Tuning a nanobody against histidinol-phosphatase

The target is a bacterial histidinol-phosphatase: MPLPSNPRLDLALAAANQAGELLLSYFRRRSFSTEQKVDGSPVTTADREAEQLIRRLVHDAFPTDGVLGEEFGETPAPSGYRWIIDPIDGTTSFIHGVPLWGTLIGIEHEGRMVAGVIHMPALAESIYAAAGGGAWHSFQGAAPRLAHVSSTSDLQQAMLCITSLDYFTRNNREAAFFKLARATRSMRGWSDCYSHLLLATGRCDAVVEPGVHPWDMAASLAIIPEAGGACTDWEGKPSAYSGNGILSNGAIHDGLLSTVRSA

The starting binder is a nanobody, numbered sequentially along its chain: QVQLVESGGGLVQAGGSLRLSCAASGINLDIFWMAWYRQDPGKQRALVARIYKGGFIYYDDSVKGRFTISRDNAKNTVHLQMNSLKPEDTAVYYCNAEIKDWRQQYWGQGTQVTVSS

The two are predicted to dock like this:
């Protein structure tokens, strides 16, 4: 099937790639200041530069679109379109030289996520979608291919990705972690946005996020449904703003919801 | 020592108002993301409203238009103005503080809000 024409998705892909190249220069040097930063963050400079780059590109092309980003907040959106951006998802991986970090761009129109990009610069791998256009996987310069979630229908046979037990503990969800471990076949720590890309390409069956912010979830709310999956909060609502998330192949989604709610 | 202390809870008739306050000590609210959560009997804590360090504010759909979150960085306090209260708003309300890159969270002890019909 041909890729649908979508100028905002096209810009999102271009912006994610340009931000990714900037961020790779920081990542390859591994020369972050290890000195005490004002907010204690070793990646604040890289985050801010990448967010500024994306904001400039959006403003130049769509001056009436809004932007919501972690570092510089929200701008007005007279057009009804808002870009929700996280230049570095997976900051622990980034500062430790582990390639499992990505640039996330979600595009919201009148309260619905209508397009999204997850770009993994260090892996040269992307997953992206616009509503009605399917989900597309790009890997190391190969032609993009349609992506689909897995078909696993028995929760006891599912592979579940999470980032860390620490995220569950810090969100007072430790009981849910252990119930999920007992309810599924396997858990893996292939973490942060990479797990969302793995799900979209059928390489795992579900991802459970006990604590997230809008920029962590926005892209996946557009991408996972286009790959045939489900992406909701722990109450089953398709929202980036609720503070948690469950992403799955769809077939096991209700079982996952029941598991976290019983905890 | 980080502490978050909620106040302003109580019993109120439906349609009434309450103002919750969260006093923070041991942290600088300028760099934290602040939120109010609530816990219904027998349920897990749910996000009610959040104010991010960059000024973006989120409200759960059930409270949008009725509740207002705000913060006073000079006084190191966060507030939740709750108007047009409904019996469904009955819950324990918790103040939360979070810093992004470290995934550290701090919680208050909670304050009871009871809305009678």
């Amino acid at each position: 099937m041909p890729l649908p024409s979508n100028p905002r998705l096209d810009l999102a892909l271009a912006a994610a790639n340009q931000a990714g190249e900037l961020l790779l220069s920081y990542f390859r040097r591994r020369s972050f200041s290890t000195e005490q930063k004002v907010d204690g963050s070793p990646v604040t400079t890289a985050d801010r530069e990448a967010e500024q780059l994306i904001r400039r590109l959006v403003h130049d092309a769509f001056p009436t679109d809004g932007v919501l980003g972690e570092e510089f907040g929200e701008t007005p959106a007279p057009s009804g379109y808002r870009w929700i951006i996280d230049p570095i998802d997976g900051t622990t991986s980034f500062i430790h030289g582990v390639p499992l970090w990505g640039t996330l761009i979600g595009i919201e129109h009148e309260g619905r996520m209508v397009a999204g990009v997850i770009h993994m610069p260090a892996l040269a791998e992307s997953i992206y979608a616009a509503a009605g256009g399917g989900a597309w996987h790009s890997f190391q310069g190969a032609a993009p291919r349609l992506a689909h979630v897995s078909s696993t229908s028995d929760l006891q046979q599912a592979m579940l990705c999470i980032t860390s037990l620490d995220y569950f503990t810090r969100n007072n969800r430790e009981a849910a972690f252990f119930k999920l471990a007992r309810a599924t076949r396997s858990m893996r720590g292939w973490s942060d946005c990479y797990s969302h890309l793995l799900l979209a390409t059928g390489r795992c069956d579900a991802v459970v996020e006990p604590g997230v912010h809008p920029w962590d979830m926005a892209a996946s709310l557009a991408i996972i449904p286009e790959a045939g999956g489900a992406c909701t909060d722990w109450e089953g609502k398709p929202s980036a703003y609720s503070g948690n998330g469950i992403l799955s192949n769809g077939a096991i989604h209700d079982g996952l919801l029941s598991t976290v709610r019983s905890a | 020592q980080v502490q978050l202390v909620e106040s302003g809870g109580g019993l109120v008739q439906a349609g009434g108002s309450l103002r919750l306050s969260c006093a923070a000590s041991g942290i600088n609210l300028d760099i934290f993301w602040m939120a109010w959560y609530r816990q219904d009997p027998g349920k897990q804590r749910a996000l009610v409203a959040r104010i991010y360090k960059g000024g973006f504010i989120y409200y759960d759909d059930s409270v949008k238009g009725r509740f207002t979150i705000s913060r006073d960085n000079a006084k190191n306090t966060v507030h939740l103005q709750m108007n047009s209260l409904k019996p469904e708003d009955t819950a324990v309300y918790y103040c939360n503080a979070e810093i992004k890159d470290w995934r550290q969270q701090y919680w208050g002890q909670g304050t009871q809000v009871t809305v009678s019909s």

All structures and changes in binding described here are computed, and none has been confirmed by measurement.

The first step mutates the binder's Trp33 to Tyr in CDR1 and Phe56 to Tyr in CDR2, with no real predicted change. Tyr33 gains a hydrogen bond to the target's Glu70 but gives up packing against its Trp215. Tyr56 still rests on the target's Leu68 and Tyr241, trading Glu74 for Pro214. These exchanges may cancel, and the starting design remains the baseline.

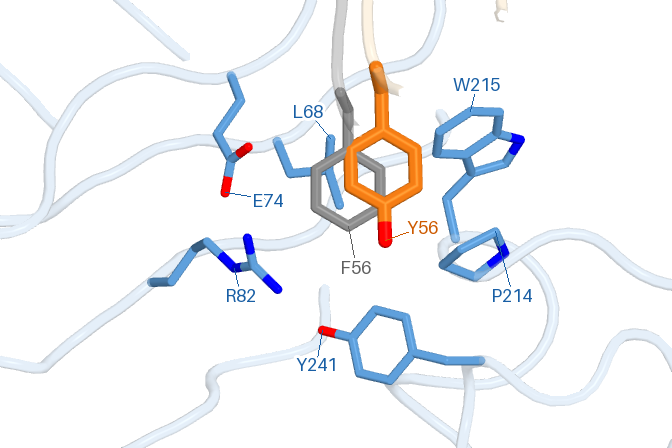
Phe56 to Tyr near the target's Leu68, Pro214 and Tyr241, with the old side chain gray, the new one orange and target residues blue. Throughout, dashed lines are the polar contacts of just the one model drawn; some don't hold up in repeat predictions, and the text doesn't count them.

Next, Arg50 to Leu and Phe56 to Leu, both in CDR2, come out far behind in the prediction. Arg50 had leaned on the target's His213, and Phe56 on its Leu68, Glu74 and Tyr241. Leucine may be too short or insufficiently flat to replace them, but the variant has no reliable pose to inspect.

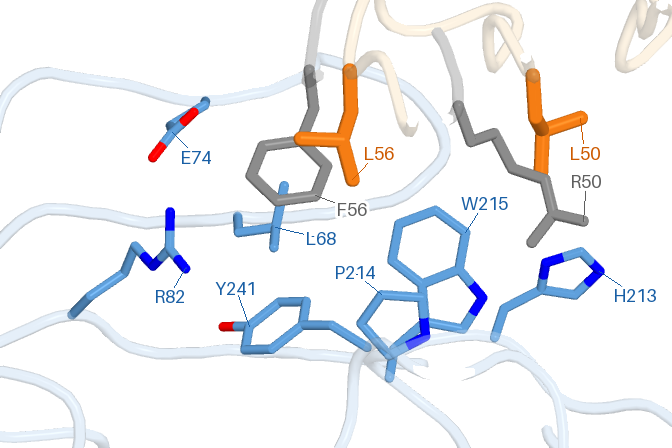
Phe56 to Leu and Arg50 to Leu, with the target's Leu68, His213 and Tyr241.

Combining Trp33 to Thr, Lys53 to Ser and Phe56 to Tyr is predicted to impair binding. Thr33 hydrogen-bonds to the target's Glu70 but loses the indole's packing, including against His213 and Trp215. The pose shifts, and Tyr56 leaves the target's Tyr241. Position 53 only grazes the surface either way, so lost packing is the likelier cause.

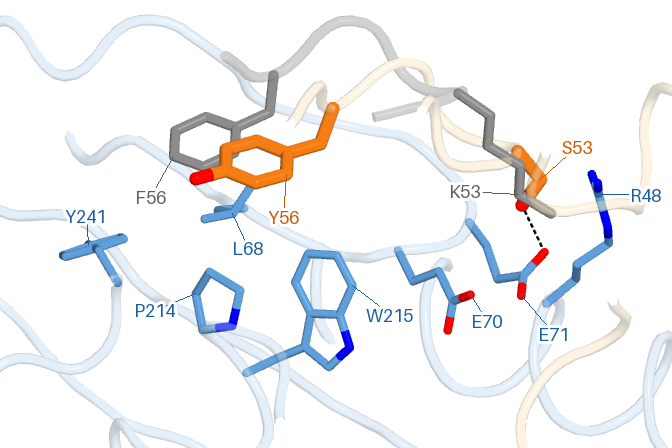
Phe56 to Tyr and Lys53 to Ser, with the target's Leu68, Glu70 and Trp215.

Trp33 to Tyr, Gly54 to Asn in CDR2 and Trp102 to Asn in CDR3 together give a predicted gain. Tyr33 hydrogen-bonds to the target's Glu70 while staying against His213. Where glycine hardly reached the target, Asn54 hydrogen-bonds to the backbone of Gly69 and Glu70 and packs against Gly73: a small amide suits exposed loop backbone. Asn102 retains the main-chain bond to the target's Arg170, which needs no indole. Asn54 plausibly helps, though it is not tested alone, and all three mutations enter the baseline.

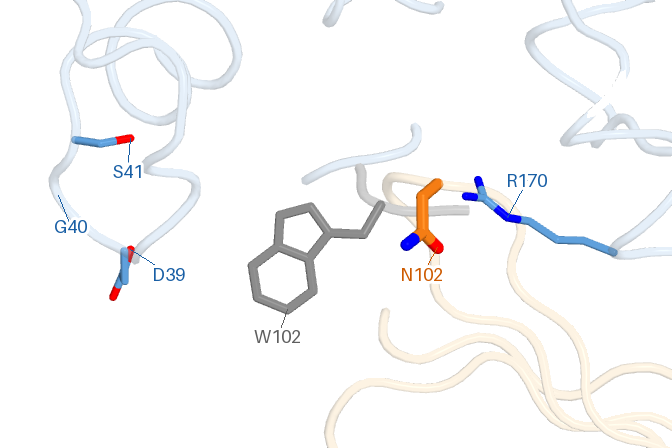
Trp102 to Asn near the target's Asp39 and Arg170.

With Tyr33 to Phe, Tyr52 to Leu in CDR2 and Asp101 to Tyr in CDR3, predicted affinity decreases sharply. No trustworthy pose emerges. The mutations remove the hydroxyl that bonded to the target's Glu70, the ring that lay against its His213 and Trp215, and the charge that paired with its Lys37. Any of these could matter.

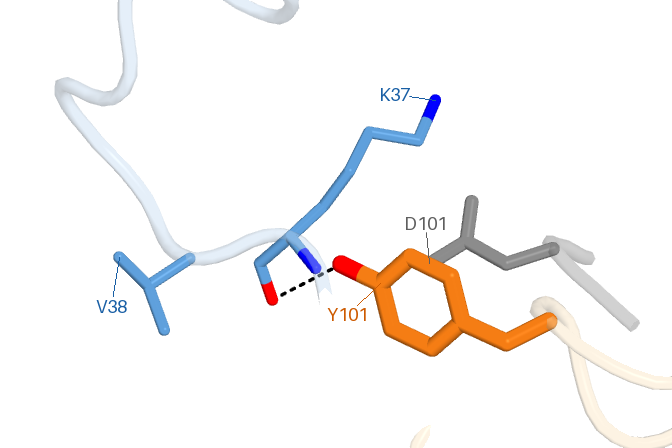
Asp101 to Tyr beside the target's Lys37 and Val38.

Tyr33 to Arg, Tyr58 to Asp in CDR2 and Glu98 to Asp in CDR3 underperform badly in silico. Tyr33 had touched the target's Glu70 and His213, Tyr58 its Tyr241, and Glu98 had hydrogen-bonded to His213. Aspartate offers little packing surface at 58 and less reach at 98, although without a dependable pose these explanations are tentative.

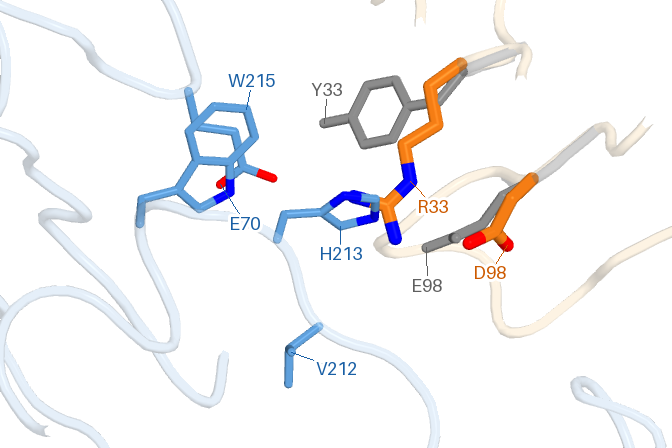
Tyr33 to Arg and Glu98 to Asp, overlaid on the earlier pose, with the target's Glu70 and His213.

Mutating Tyr52 to His and Phe56 to Leu brings a large predicted loss. The model cannot place this binder with confidence. Both side chains shrink, perhaps leaving the target's His213, Trp215, Leu68 and Tyr241 poorly covered.

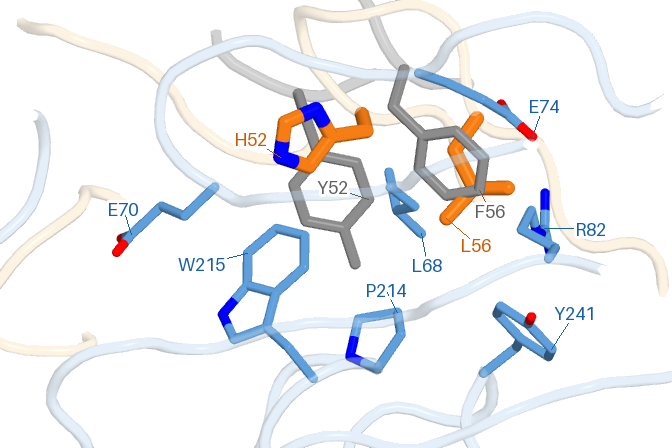
Phe56 to Leu and Tyr52 to His, with the target's Leu68, Trp215 and Tyr241.

The pair Tyr33 to Ser and Arg103 to Asn, the latter in CDR3, comes out behind in the prediction. Ser33 no longer holds the target's Glu70 or His213. Arg103 had packed against the target's Tyr167, bonded to the Gly211 backbone and formed a salt bridge with Asp216. Short, neutral Asn103 merely rests against Arg170, suggesting that length and charge are useful here.

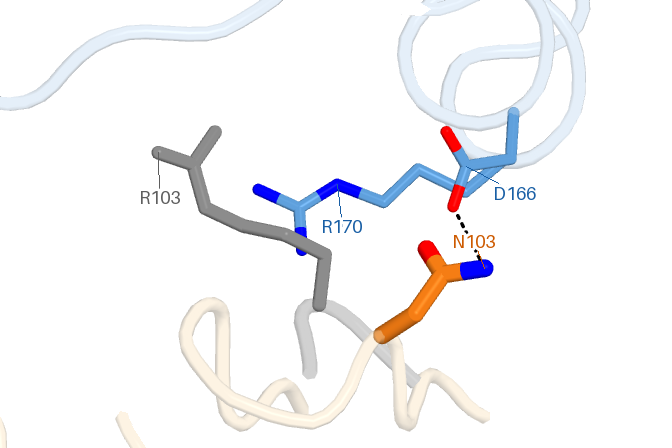
Arg103 to Asn, with the old binder overlaid on the new pose, near the target's Asp166 and Arg170.

Phe32 to Gly in CDR1 and Ile99 to Asn in CDR3 are predicted to improve binding greatly. Neither position makes a lasting target contact before or after, so direct contacts do not explain this. The loops may settle differently: Arg50 leaves the target's His213 and bonds to the Tyr241 backbone, Gln105 gains a main-chain bond with the target's Arg170, and Tyr33 loses its bond to Glu70. Both mutations join the baseline.

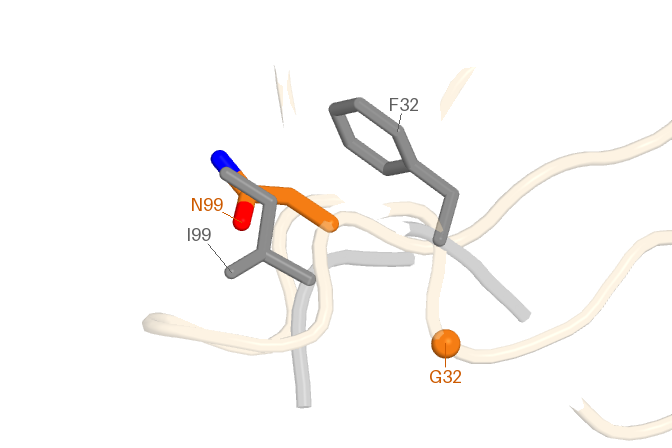
Phe32 to Gly and Ile99 to Asn, with no target residue close enough to draw.

Ile31 to Lys in CDR1 and Gln104 to Leu in CDR3 fall far behind in the prediction. Position 31 stays off the target, and Leu104 lies against the target's Arg170 as glutamine did. Nearby, however, Asn102 stops packing against Arg170 and Arg103 loses its salt bridge to the target's Asp216, hinting at an indirect disturbance of CDR3.

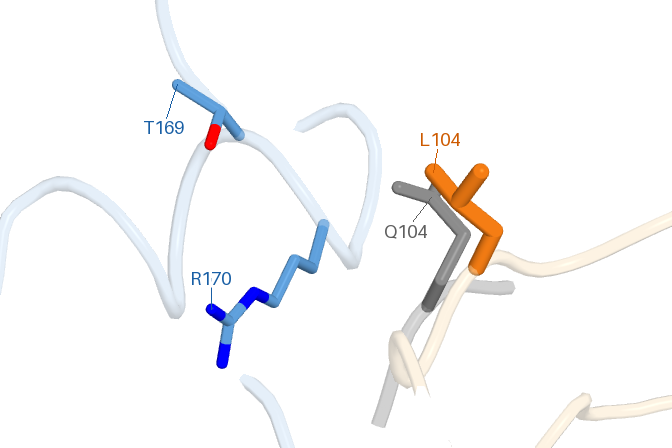
Gln104 to Leu beside the target's Thr169 and Arg170.

Predicted affinity decreases steeply with Tyr33 to Asn, Tyr52 to Arg and Tyr58 to Met. No credible pose is found. The three rings had covered the target's His213, Pro214, Trp215 and Tyr241, a ring-rich surface that polar or flexible replacements probably fit less well.

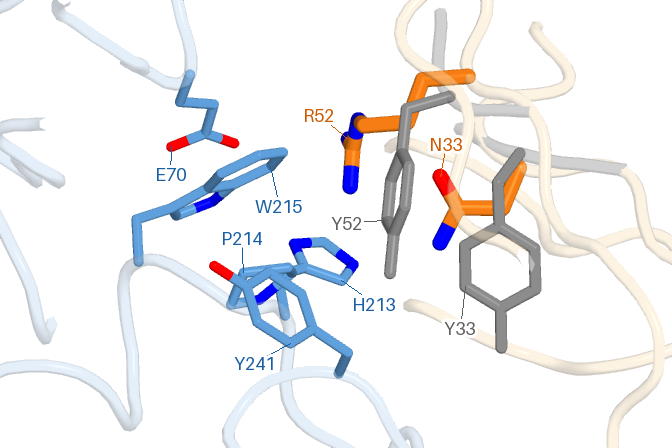
Tyr52 to Arg and Tyr33 to Asn, overlaid on the earlier pose, with the target's His213, Pro214 and Trp215.

Leu29 to Phe in CDR1 and Gln104 to Arg leave predicted binding about level. Position 29 stays clear of the target. Arg104 preserves the packing against the target's Arg170, despite bringing like charges together. The baseline stands.

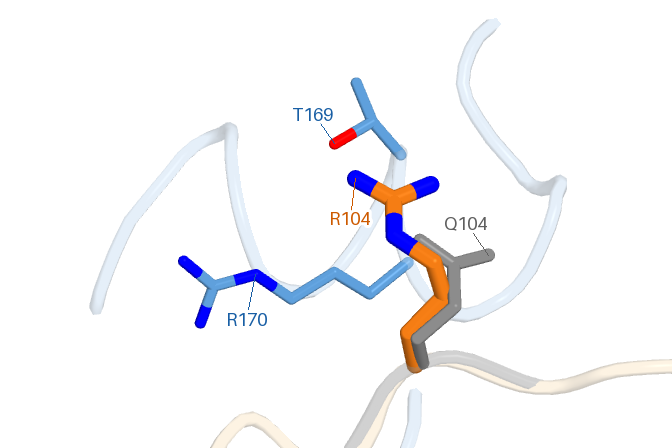
Gln104 to Arg beside the target's Thr169 and Arg170.

A step with Lys53 to Ser, Asn102 to Thr and Gln104 to Phe performs much like the baseline in silico and is not kept. Position 53 has no steady contact either way. Thr102 and Phe104 both still pack against the target's Arg170, and the bond from 102 survives, as expected for one made by the main chain.

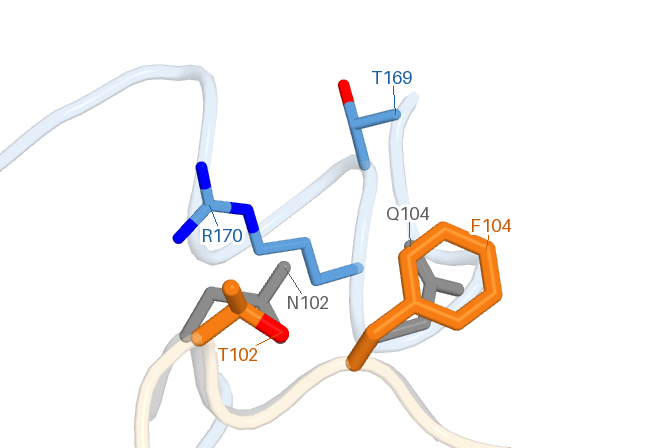
Asn102 to Thr and Gln104 to Phe near the target's Thr169 and Arg170.

Tyr33 to Arg, Arg50 to Pro and Tyr58 to Phe yield neither a predicted gain nor a loss. Arg33 only brushes the target's His213, and Pro50 drops the bond to the Tyr241 backbone. New packing, of Leu47 on the target's Ser242 and Arg103 on His213, may compensate. Phe58 still lies against Tyr241, suggesting that the ring matters more than the hydroxyl. The baseline is unchanged.

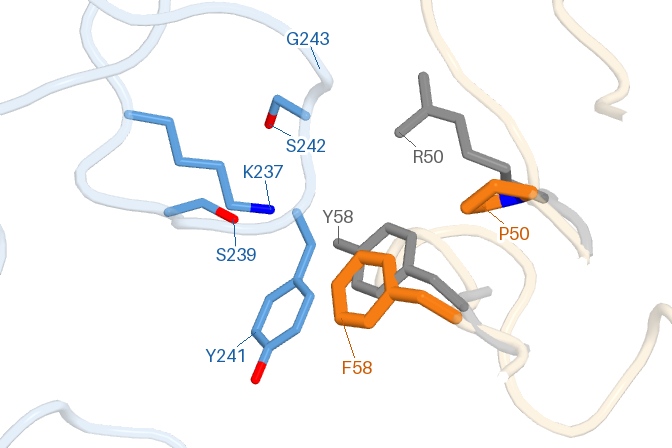
Tyr58 to Phe and Arg50 to Pro, with the target's Tyr241 and Ser242.

Tyr33 to Leu with Gln104 to Tyr also makes little predicted difference, and neither is adopted. Leu33 loosens the contact with the target's His213, while Tyr104 keeps the one with Arg170. Since Arg, Phe and Tyr all appear tolerated at 104, Lys31 becomes the stronger suspect in the earlier loss with Leu104, though this is unproven.

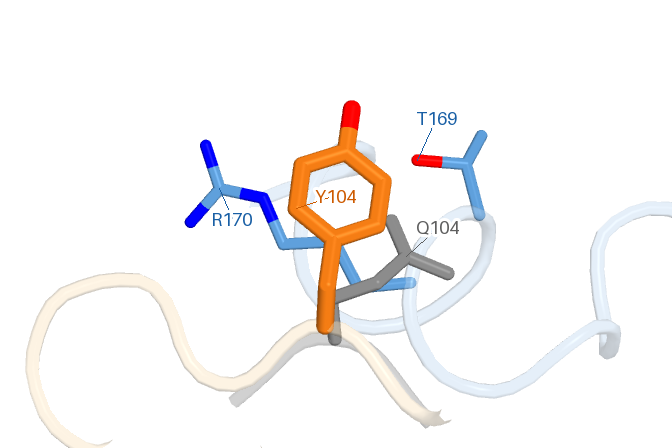
Gln104 to Tyr beside the target's Thr169 and Arg170.

Arg50 to Phe, Tyr52 to Trp and Glu98 to Asp are predicted to impair binding severely. The variant has no convincing pose. Phenylalanine cannot reproduce arginine's bond to the target's Tyr241 backbone, tryptophan may crowd His213, Pro214 and Trp215, and aspartate may fall short of His213. The tolerance of Pro50 argues against blaming the lost arginine bond alone.

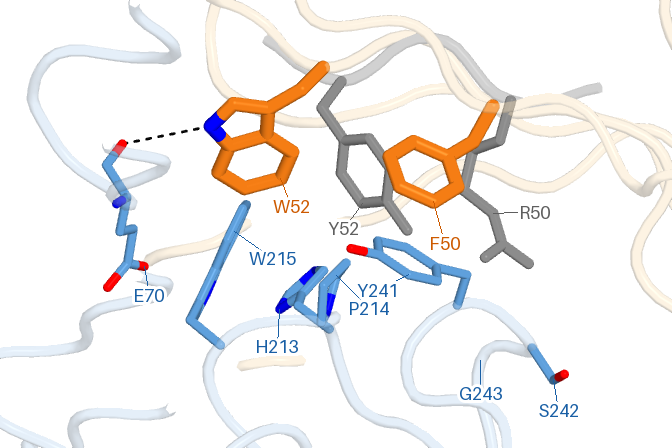
Tyr52 to Trp and Arg50 to Phe, with the target's His213, Trp215 and Tyr241.

The best design overall carries Gly32, Tyr33, Asn54, Asn99 and Asn102. It far outperforms the start in silico, and its modelled interface is confident.

Its sequence is: QVQLVESGGGLVQAGGSLRLSCAASGINLDIGYMAWYRQDPGKQRALVARIYKNGFIYYDDSVKGRFTISRDNAKNTVHLQMNSLKPEDTAVYYCNAENKDNRQQYWGQGTQVTVSS

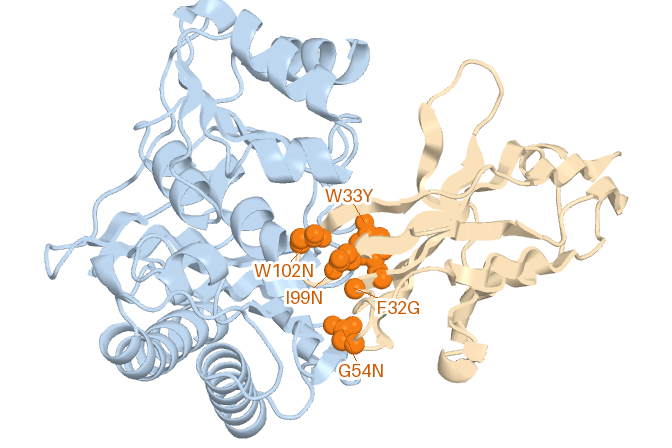
The whole final complex, with the target pale blue, the binder pale orange and side chains that differ from the start as orange spheres.

The predictions favor an aromatic CDR2 face: Tyr52 against the target's His213, Pro214 and Trp215, Phe56 against its Leu68, Glu74 and Tyr241, and Tyr or Phe at 58 against Tyr241. They also favor polar side chains with suitable reach: Asn54 for the target's Gly69 backbone, Glu98 for His213, and Arg103 for Asp216 and the Gly211 backbone. Binder positions 102, 104 and 105 meet the target's Arg170, partly through main-chain bonds, and 102 and 104 accept varied side chains. Away from the contacts, Gly32 with Asn99 is preferred to the original hydrophobic pair, and with them in place position 33 appears forgiving.

The predictions discourage replacing Tyr52, putting Leu at 56, removing the ring at 58, shortening Glu98 or Arg103, and pairing Lys31 with Leu104. Each of these was tested only in combination, so the blame for any single mutation remains an inference.